# Mutating a helical minibinder against ribosome-binding factor A

The site on ribosome-binding factor A from Chloroflexota poses a mixed chemical problem. Aliphatic side chains lie among charged residues and exposed loop backbone, so a binder has to cover nonpolar surface while leaving the polar groups either paired or in water.

Target sequence: MTIKQERAAHLIHNILSDLLMNEVSDPALLGATITDVKVDREIEYADIYVHSLDDMDEVMDGLERANGYLRRELAARTRFRRTPVLHFHWDVAIDHGERIDSILDSLHDTDADDAPSSTENTQESQGIDDDRADDGLG

Starting minibinder, 85 residues: NSEEKFTKEELKKLKKKFMKIFLKLLKKEFPGLSEEEKEEYRKMFEKKLDRFMKIYAEEKDREKFLRGAAHLVLNMLSYVKNKLQ

Backbone model:
């Protein structure tokens, strides 16, 4: 990509990430993350790569519903002569499974920090005191 | 028996747990953040987590719920990474 393309891609990435994080209310898009943005040489089209653990079809349908809104907001926040058309793509290269599992394992460590014990499974090597007593989580 | 939706009290406790996990990972992965930046991202994540918990308050598959909340942690960390680039 040229320097102009790189700057445009970065700007679009930043603005659309802000919109998805802060402004979009569609539940299908709650966990959607933009992983990459590529623009053509003329900056007429932007290819937006997206990942989520939610169902691909639901996320892509949500992005399609939001496309006009996102493009309008992009136009309002940029100085492009013509706002690029947004093409959304699912990023198939991303796999967060191990990181998700690690976070879920951390739920037990967080329990140990808050309470002397609970019925949750034993945490790995945190140096947490005592065996857990029952808690209200079930 | 416990395959039913989380109770309101369980959701409150889960919110506290995921907020702690997020802040721990935020500090670990982005040690250069100022206290003001960390507080800004904490507020953003809390708002997003509150929305998630309202939308999925009736979810009966507890594992699916927990994985969804964990995904929000990763989503927010990815957002932060992008803002710092």
């Amino acid at each position: 990509m040229t320097i102009k393309q790189e700057r445009a891609a970065h700007l679009i990435h930043n603005i659309l990430s802000d919109l998805l994080m802060n402004e979009v209310s569609d539940p299908a898009l709650l966990g959607a993350t933009i992983t990459d943005v590529k623009v053509d040489r003329e900056i007429e089209y932007a290819d937006i790569y997206v990942h989520s653990l939610d169902d691909m079809d639901e996320v892509m349908d949500g992005l399609e519903r939001a496309n006009g809104y996102l493009r309008r907001e992009l136009a309002a926040r940029t100085r492009f002569r013509r706002t690029p058309v947004l093409h959304f793509h699912w990023d198939v290269a991303i796999d967060h499974g191990e990181r998700i599992d690690s976070i879920l394992d951390s739920l037990h460590d967080t329990d140990a920090d808050d309470a002397p014990s609970s019925t949750e499974n034993t945490q790995e090597s945190q140096g947490i005191d005592d065996d857990r007593a029952d808690d209200g989580l079930g | 028996n416990s395959e039913e939706k989380f109770t309101k009290e369980e959701l409150k406790k889960l919110k506290k747990k995921f907020m702690k996990i997020f802040l721990k990972l935020l500090k670990k992965e982005f040690p250069g953040l100022s206290e003001e930046e960390k507080e800004e991202y904490r507020k953003m994540f809390e708002k997003k987590l509150d929305r998630f918990m309202k939308i999925y308050a009736e979810e009966k598959d507890r594992e699916k719920f927990l994985r969804g909340a964990a995904h929000l942690v990763l989503n927010m960390l990815s957002y932060v990474k992008n803002k710092l680039q």

Binder helix 3 spans the site, from target His13 and Met21, past the loop at Leu30, to the target helix bearing Ile103 and Leu107. Binder helix 1 also lies against that helix, while helix 2 meets the loop.

Nothing here is measured: all structures and mutation effects come from a structure prediction model. Each round mutates the parent sequence, meaning the best design so far, and is judged against it.

## Round 1: Glu10Asp

Glu10Asp leaves predicted affinity essentially unchanged. This position in binder helix 1 has no persistent contact with the target, whichever acid occupies it. The binder settles somewhat differently on the target, but to no advantage, and the starting design remains the parent sequence.

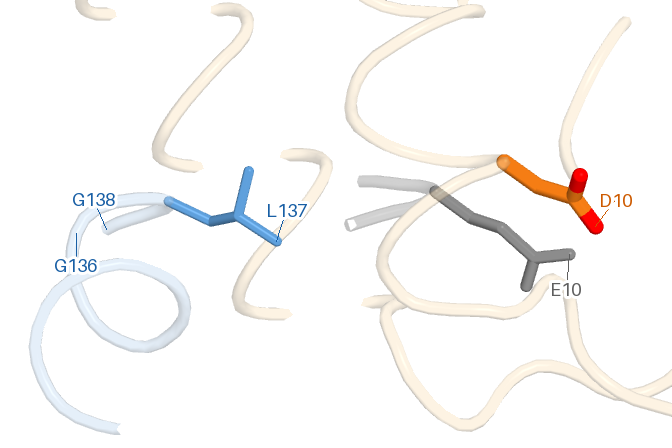
Glu10Asp, with the old side chain in gray, the new one in orange, and target Gly136, Leu137 and Gly138 in blue. These views use one predicted model apiece and draw its polar contacts as dashes; the discussion ignores those that don't recur across predictions.

## Round 2: Tyr79His

Predicted affinity falls with Tyr79His. In binder helix 3, the tyrosine rests against target Ser17, Asp18 and Met21 and hydrogen-bonds to Asp18. Histidine still meets Asp18 and Met21 but loses both Ser17 and the hydrogen bond. The smaller ring probably cannot place a donor as far out as the tyrosine hydroxyl. Tyr79 stays.

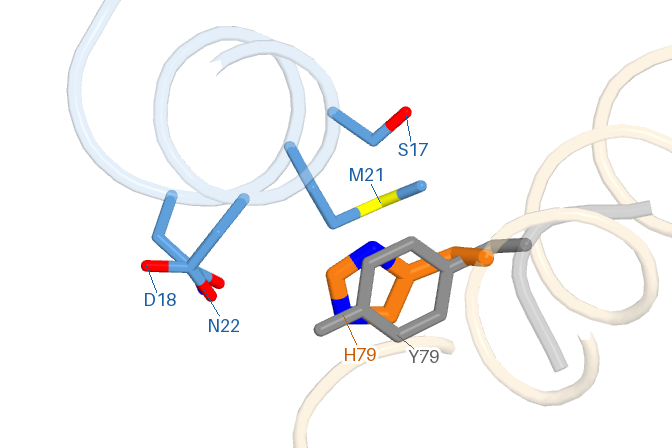
Tyr79His beside target Ser17, Asp18, Met21 and Asn22.

## Round 3: Leu84Arg

Leu84Arg is predicted to be tolerated, without benefit. Near the end of binder helix 3, neither side chain engages the target consistently, which may be why exchanging a hydrocarbon for a charge matters so little. The parent sequence keeps leucine.

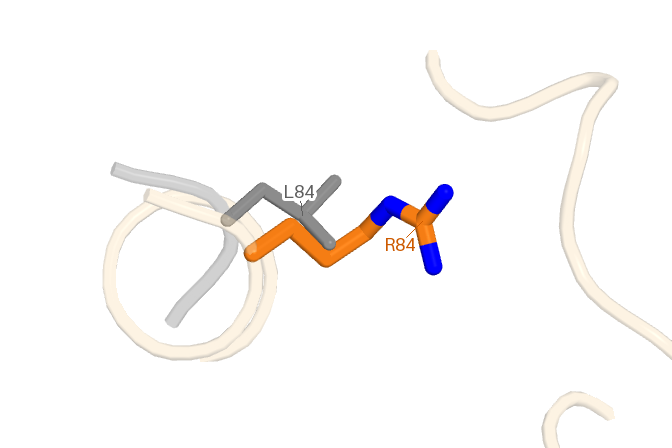
Leu84Arg, with no target residue near enough to be drawn.

## Round 4: Arg67Gln

The calculation is indifferent to Arg67Gln. Arginine, in binder helix 3, lies against target Ile100 and forms a salt bridge with Asp101, whereas glutamine only grazes target Leu53, Ile100 and Leu104. The bridge appears dispensable, perhaps because pairing these charges barely repays the cost of drawing them out of water. The mutation is not kept.

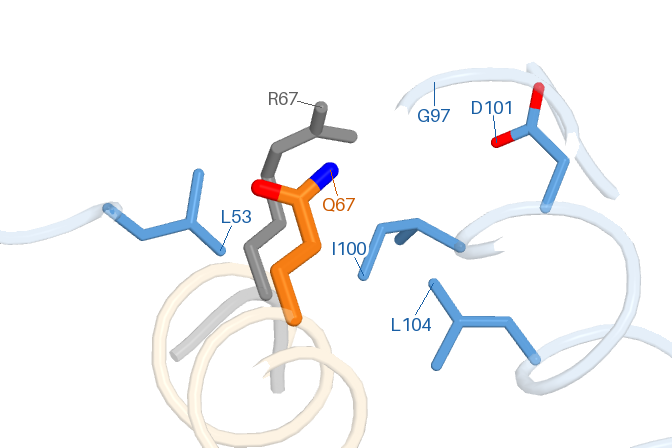
Arg67Gln among target Leu53, Ile100, Asp101 and Leu104.

## Round 5: Leu74Ala

Leu74Ala is predicted to be damaging. From binder helix 3, leucine fits against target His96, Arg99, Ile100 and Ile103; alanine reaches only Arg99. Elsewhere, binder Arg51 and Asn75 lose their hydrogen bonds to the backbone of target Ser25 and Ala32, and binder Leu72 parts from target Leu30. The leucine's bulk seems both to cover its own patch and to help seat the binder, and it is retained.

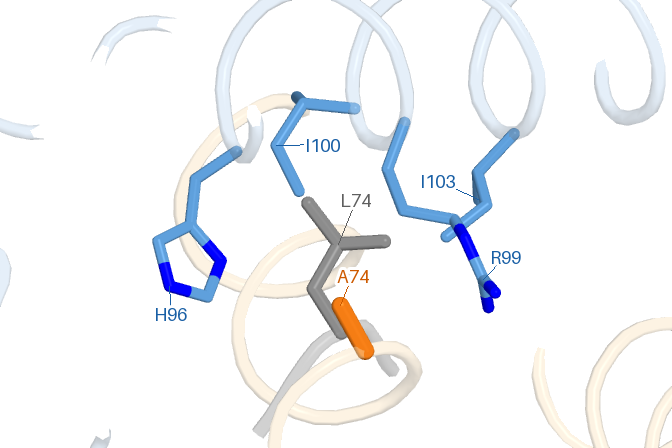
Leu74Ala facing target His96, Arg99, Ile100 and Ile103.

## Round 6: Met76Tyr

With Met76Tyr the design is less likely to bind, by the model. Both side chains contact target Met21 from binder helix 3. Nearby, binder His71 gains contact with target Ile100, and binder Asn75 leans on target Thr33 while losing its bond to the Ala32 backbone. A rigid ring may fit less easily than flexible methionine, though these mixed changes do not establish a cause. Methionine stays.

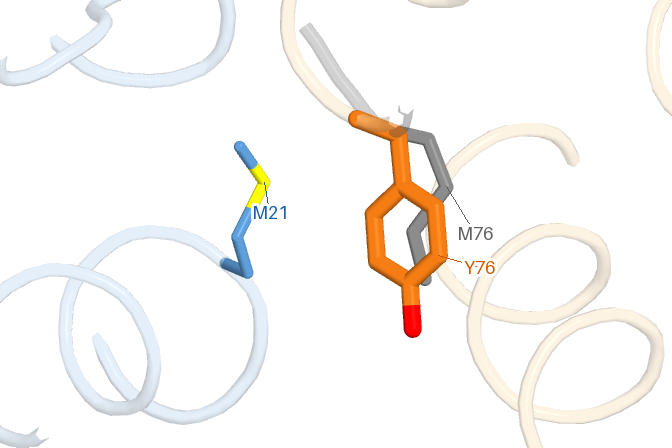
Met76Tyr next to target Met21.

## Round 7: Glu29Ile

Glu29Ile is disfavored by the calculation. The glutamate of binder helix 1 forms a salt bridge with target Arg99, while isoleucine finds no lasting partner. Binder Leu25 also loses contact with target Ile103. The charge pair plausibly holds this end of the helix against the target, and Glu29 remains in the parent sequence.

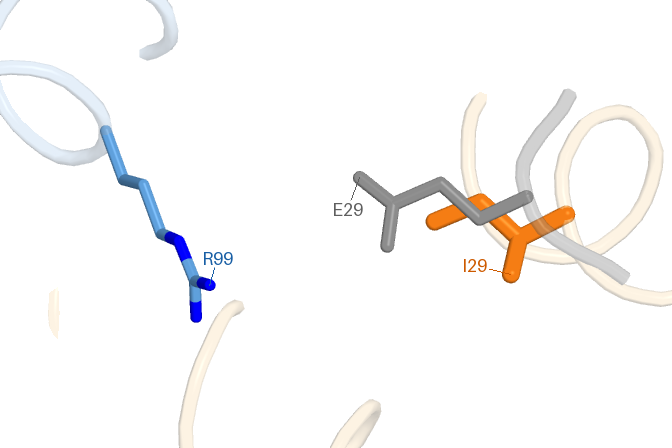
Glu29Ile opposite target Arg99.

## Round 8: Asn82Leu

Predicted affinity rises with Asn82Leu. Near the end of binder helix 3, asparagine touches and hydrogen-bonds to target His13. Leucine gives up that bond but lies against both His13 and Asn14, and binder Arg51 gains contact with target Leu30. A hydrogen bond at the rim competes with water, so covering more surface may be worth more here, even when that surface belongs to polar residues. Leu82 enters the parent sequence.

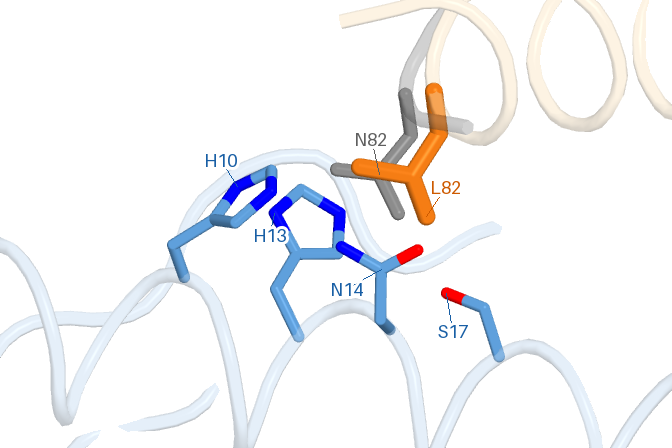
Asn82Leu alongside target His10, His13, Asn14 and Ser17.

## Round 9: Arg51Ala

Arg51Ala makes no appreciable difference to predicted affinity. The arginine of binder helix 2 rests on target Leu30, which alanine scarcely reaches. Meanwhile binder Lys20 gains contact with target Thr110, and binder Lys48 hydrogen-bonds to the backbone of target Leu20. Either these compensate or the arginine contributes little. The parent sequence is unchanged.

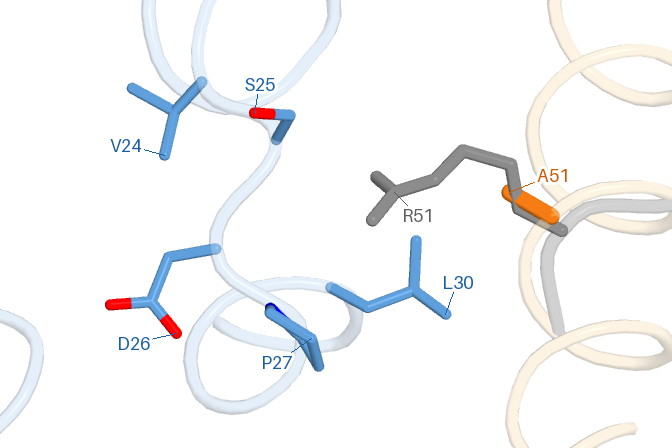
Arg51Ala near target Ser25, Pro27 and Leu30.

## Round 10: Leu74Met

The calculation disfavors Leu74Met. Methionine preserves the contacts with target His96, Arg99 and Ile100 but misses Ile103. Binder Leu25 loses Ile103 too, although binder Ala70 gains target Leu104. Since alanine also misses Ile103, the likely requirement is a shape that reaches this residue, which hydrophobicity alone does not supply. Leu74 stays.

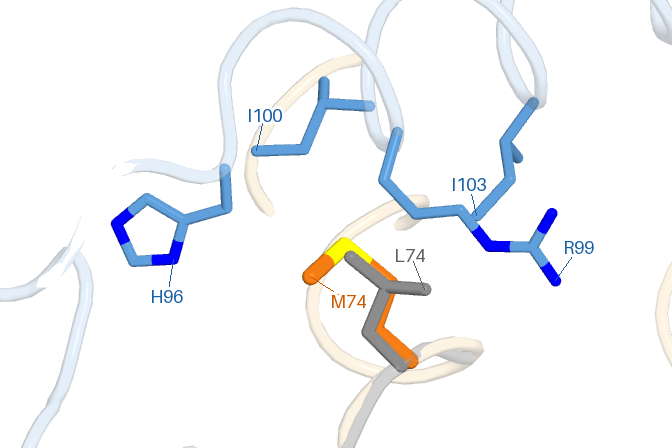
Leu74Met with target His96, Arg99, Ile100 and Ile103.

## Round 11: Leu72Asp

Predicted affinity falls sharply with Leu72Asp. Leucine in binder helix 3 sits against target Leu30, while aspartate only brushes Leu30 and Gly31. Binder Lys48 also stops resting on Leu30, and binder Asn75 loses its bond to the target Ala32 backbone. New contacts from binder Tyr56 to target Leu30 and from binder His71 to target Ile100 do not make up the loss. Removing the leucine contact is probably costly, and a carboxylate in nonpolar surroundings may add a desolvation penalty. The mutation is dropped.

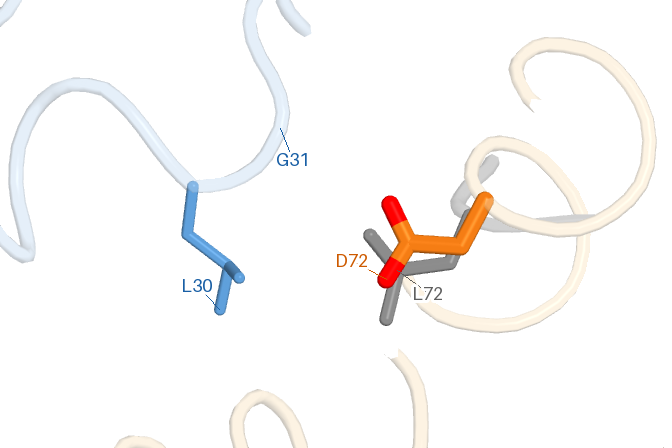
Leu72Asp beside target Leu30 and Gly31.

## Round 12: Ala70Tyr

Ala70Tyr makes binding less likely, by the model. The alanine methyl of binder helix 3 tucks against target Ile100 and Ile103. Tyrosine meets Glu98 and Ile103 instead, and the binder moves. Its Glu63 and Leu66 now touch target Ile100, and its Lys20 touches Thr110. However, binder Glu29 and Arg67 lose their salt bridges to target Arg99 and Asp101, and binder Leu25 leaves Ile103. The ring seems too large for this close approach between helices, and alanine is kept.

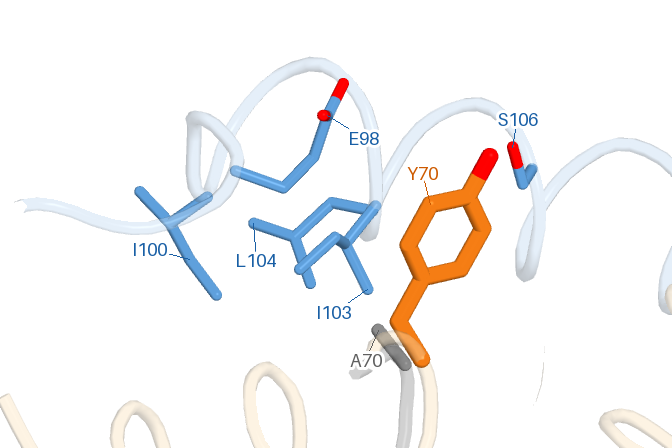
Ala70Tyr among target Glu98, Ile100, Ile103 and Leu104.

## Round 13: Leu72Val

Leu72Val is predicted to be severely damaging. Valine makes no sustained contact with the target, so the link from position 72 to target Leu30 is gone. Because valine is uncharged, charge cannot be the whole explanation at this position. Taken with aspartate, it suggests a need for a nonpolar side chain long enough to reach Leu30; the lower helix propensity of both replacements may contribute. Leu72 stays.

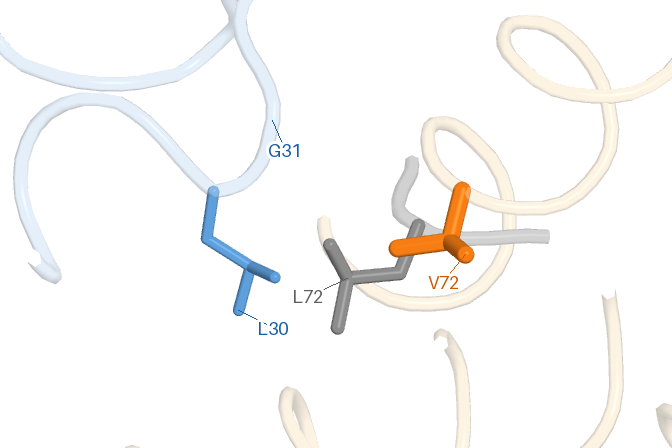
Leu72Val with target Leu30 and Gly31.

## Round 14: Glu29Asp

Predicted affinity holds level with Glu29Asp. Although shorter by a methylene, aspartate maintains the salt bridge to target Arg99. Set beside the isoleucine result, this suggests that charge matters more than exact length here. With no gain, the parent sequence keeps glutamate.

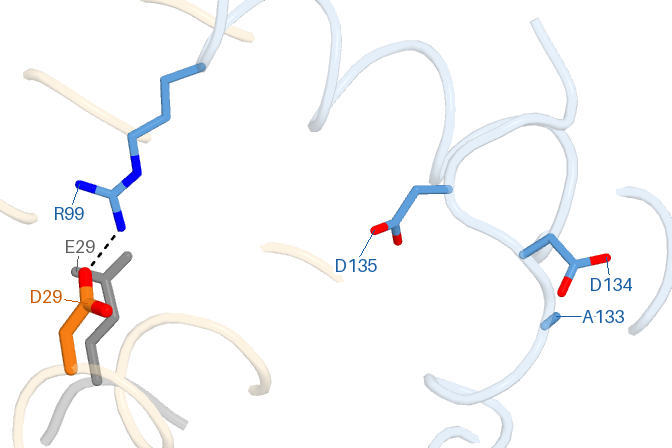
Glu29Asp with target Arg99, Ala133, Asp134 and Asp135.

## Round 15: Lys17Arg

Lys17Arg is neither favored nor disfavored by the calculation. Lysine in binder helix 1 runs along target Leu107 and Thr110 and pairs with Asp111. Arginine keeps Leu107 and Thr110, moves the salt bridge to Asp114, and hydrogen-bonds to the Thr110 backbone. Either long, basic side chain apparently suits a nonpolar patch bordered by acids. Lysine is retained.

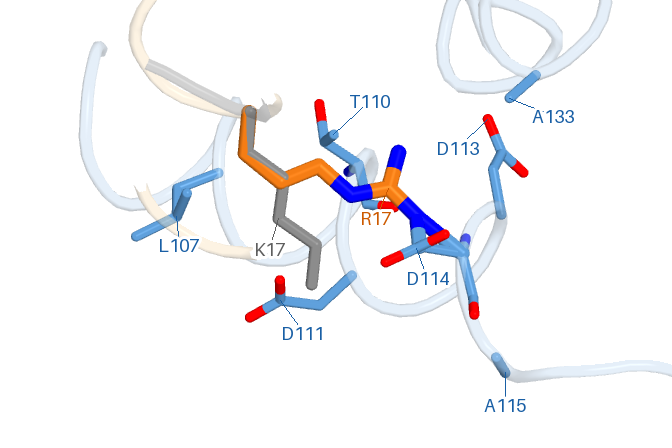
Lys17Arg, with the old binder overlaid on the new pose, near target Leu107, Thr110, Asp111 and Asp114.

## Round 16: Lys20Tyr

With Lys20Tyr the design is about as likely to bind as before, by the model. This lysine in binder helix 1 makes only glancing contact with target Asp114, and tyrosine has no regular partner. Binder Arg51 loses contact with target Leu30, a loss also tolerated in round 9. The mutation is not carried forward.

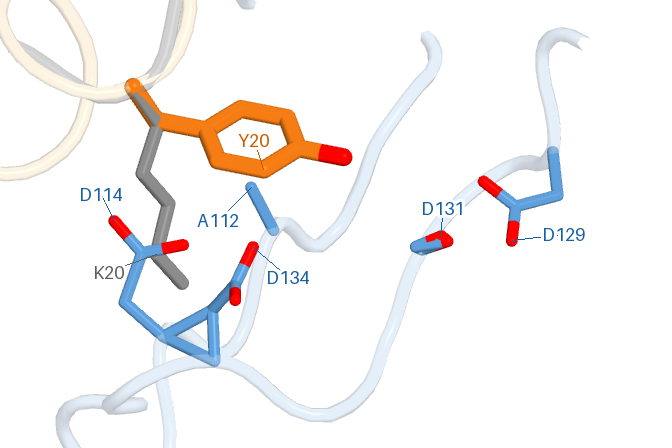
Lys20Tyr, with the old binder superimposed on the new pose, alongside target Ala112, Asp114, Asp129, Asp131 and Asp134.

## Round 17: Asn75Val

Asn75Val is favored by the calculation. Asparagine in binder helix 3 hydrogen-bonds to target Thr33 and the Ala32 backbone. Valine trades these bonds for close contact with Gly31 and Thr33, while binder Ala70 exchanges target Ile100 for Leu104. A compact hydrocarbon may cover this surface at a lower desolvation cost than an amide. The result also cautions against blaming earlier setbacks on the lost Ala32 bond alone. Val75 joins Leu82 in the parent sequence.

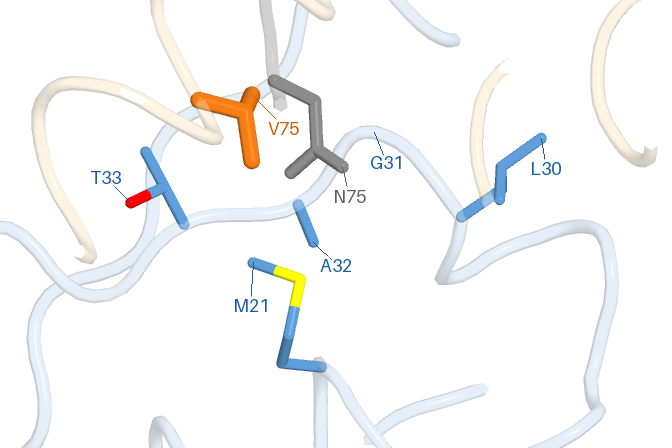
Asn75Val beside target Met21, Leu30, Gly31, Ala32 and Thr33.

## Round 18: Met44Gln

Met44Gln is predicted to be neutral. From binder helix 2, methionine and glutamine alike only skim target Met21 and Asn22, so there is probably little to lose by making this position polar. A hydrogen bond appears between binder Tyr56 and target Asp54 without evident benefit. Methionine stays.

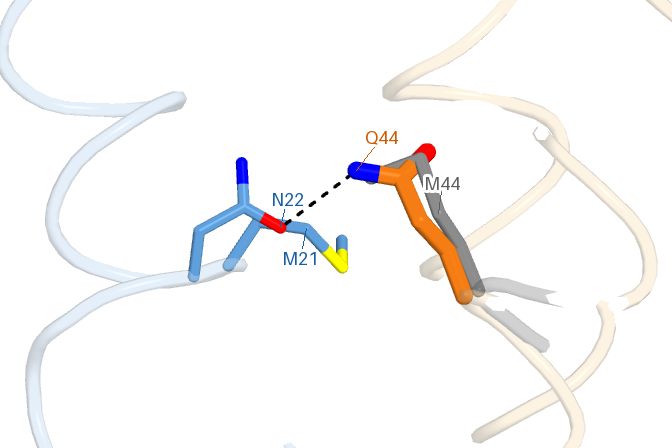
Met44Gln near target Met21 and Asn22.

## Round 19: Glu29Asp

Glu29Asp, now in the parent sequence containing Val75, again leaves predicted affinity about the same. Both acids form the salt bridge with target Arg99, supporting the inference that either length serves. Glutamate is retained.

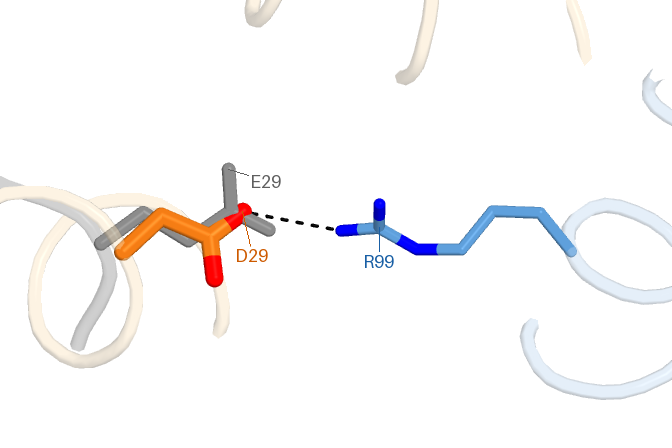
Glu29Asp facing target Arg99.

## The design carrying Asn75Val and Asn82Leu

Best design overall: NSEEKFTKEELKKLKKKFMKIFLKLLKKEFPGLSEEEKEEYRKMFEKKLDRFMKIYAEEKDREKFLRGAAHLVLVMLSYVKLKLQ

This design differs from the start only by Asn82Leu and Asn75Val, each predicted to be advantageous in its own round. By the model, it is far more likely to bind than the starting design, and its interface is predicted with confidence.

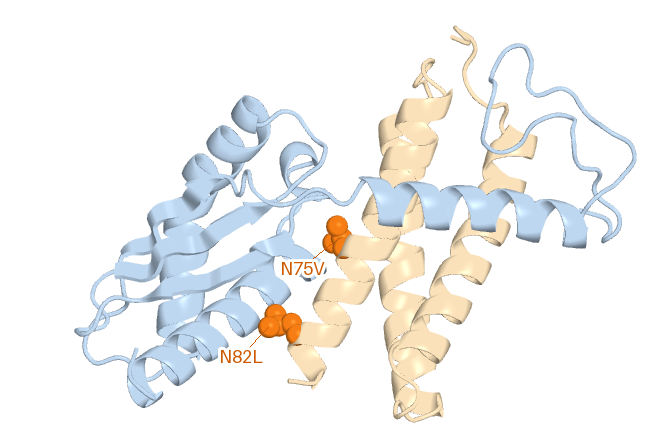
The whole final complex, with the target in pale blue, the binder in pale orange, and the side chains from Asn75Val and Asn82Leu as orange spheres.

## What the predictions favor against this target

The predictions favor a largely nonpolar, closely fitted face on binder helix 3. Leu72, against target Leu30, is the most sensitive position tested. Position 74 prefers leucine, which reaches target Ile103, and position 70 prefers small alanine to a bulky ring. Aliphatic side chains are favored over hydrogen-bonding asparagine at position 75, where valine covers target Gly31 and Thr33, and at 82, where leucine covers target His13 and Asn14.

Polar contacts appear unequal in value. The calculation prefers binder Tyr79, bonded to target Asp18, and an acid of either length at position 29, paired with target Arg99. It accepts lysine or arginine at 17 and does not need the salt bridge from binder Arg67. The substitutions tried at binder positions 10, 20, 44, 51 and 84 make little difference.

The changes to avoid, by these predictions, are a shorter or acidic side chain at 72, alanine or methionine at 74, tyrosine at 70 or 76, histidine at 79, and a nonpolar replacement for the acid at 29.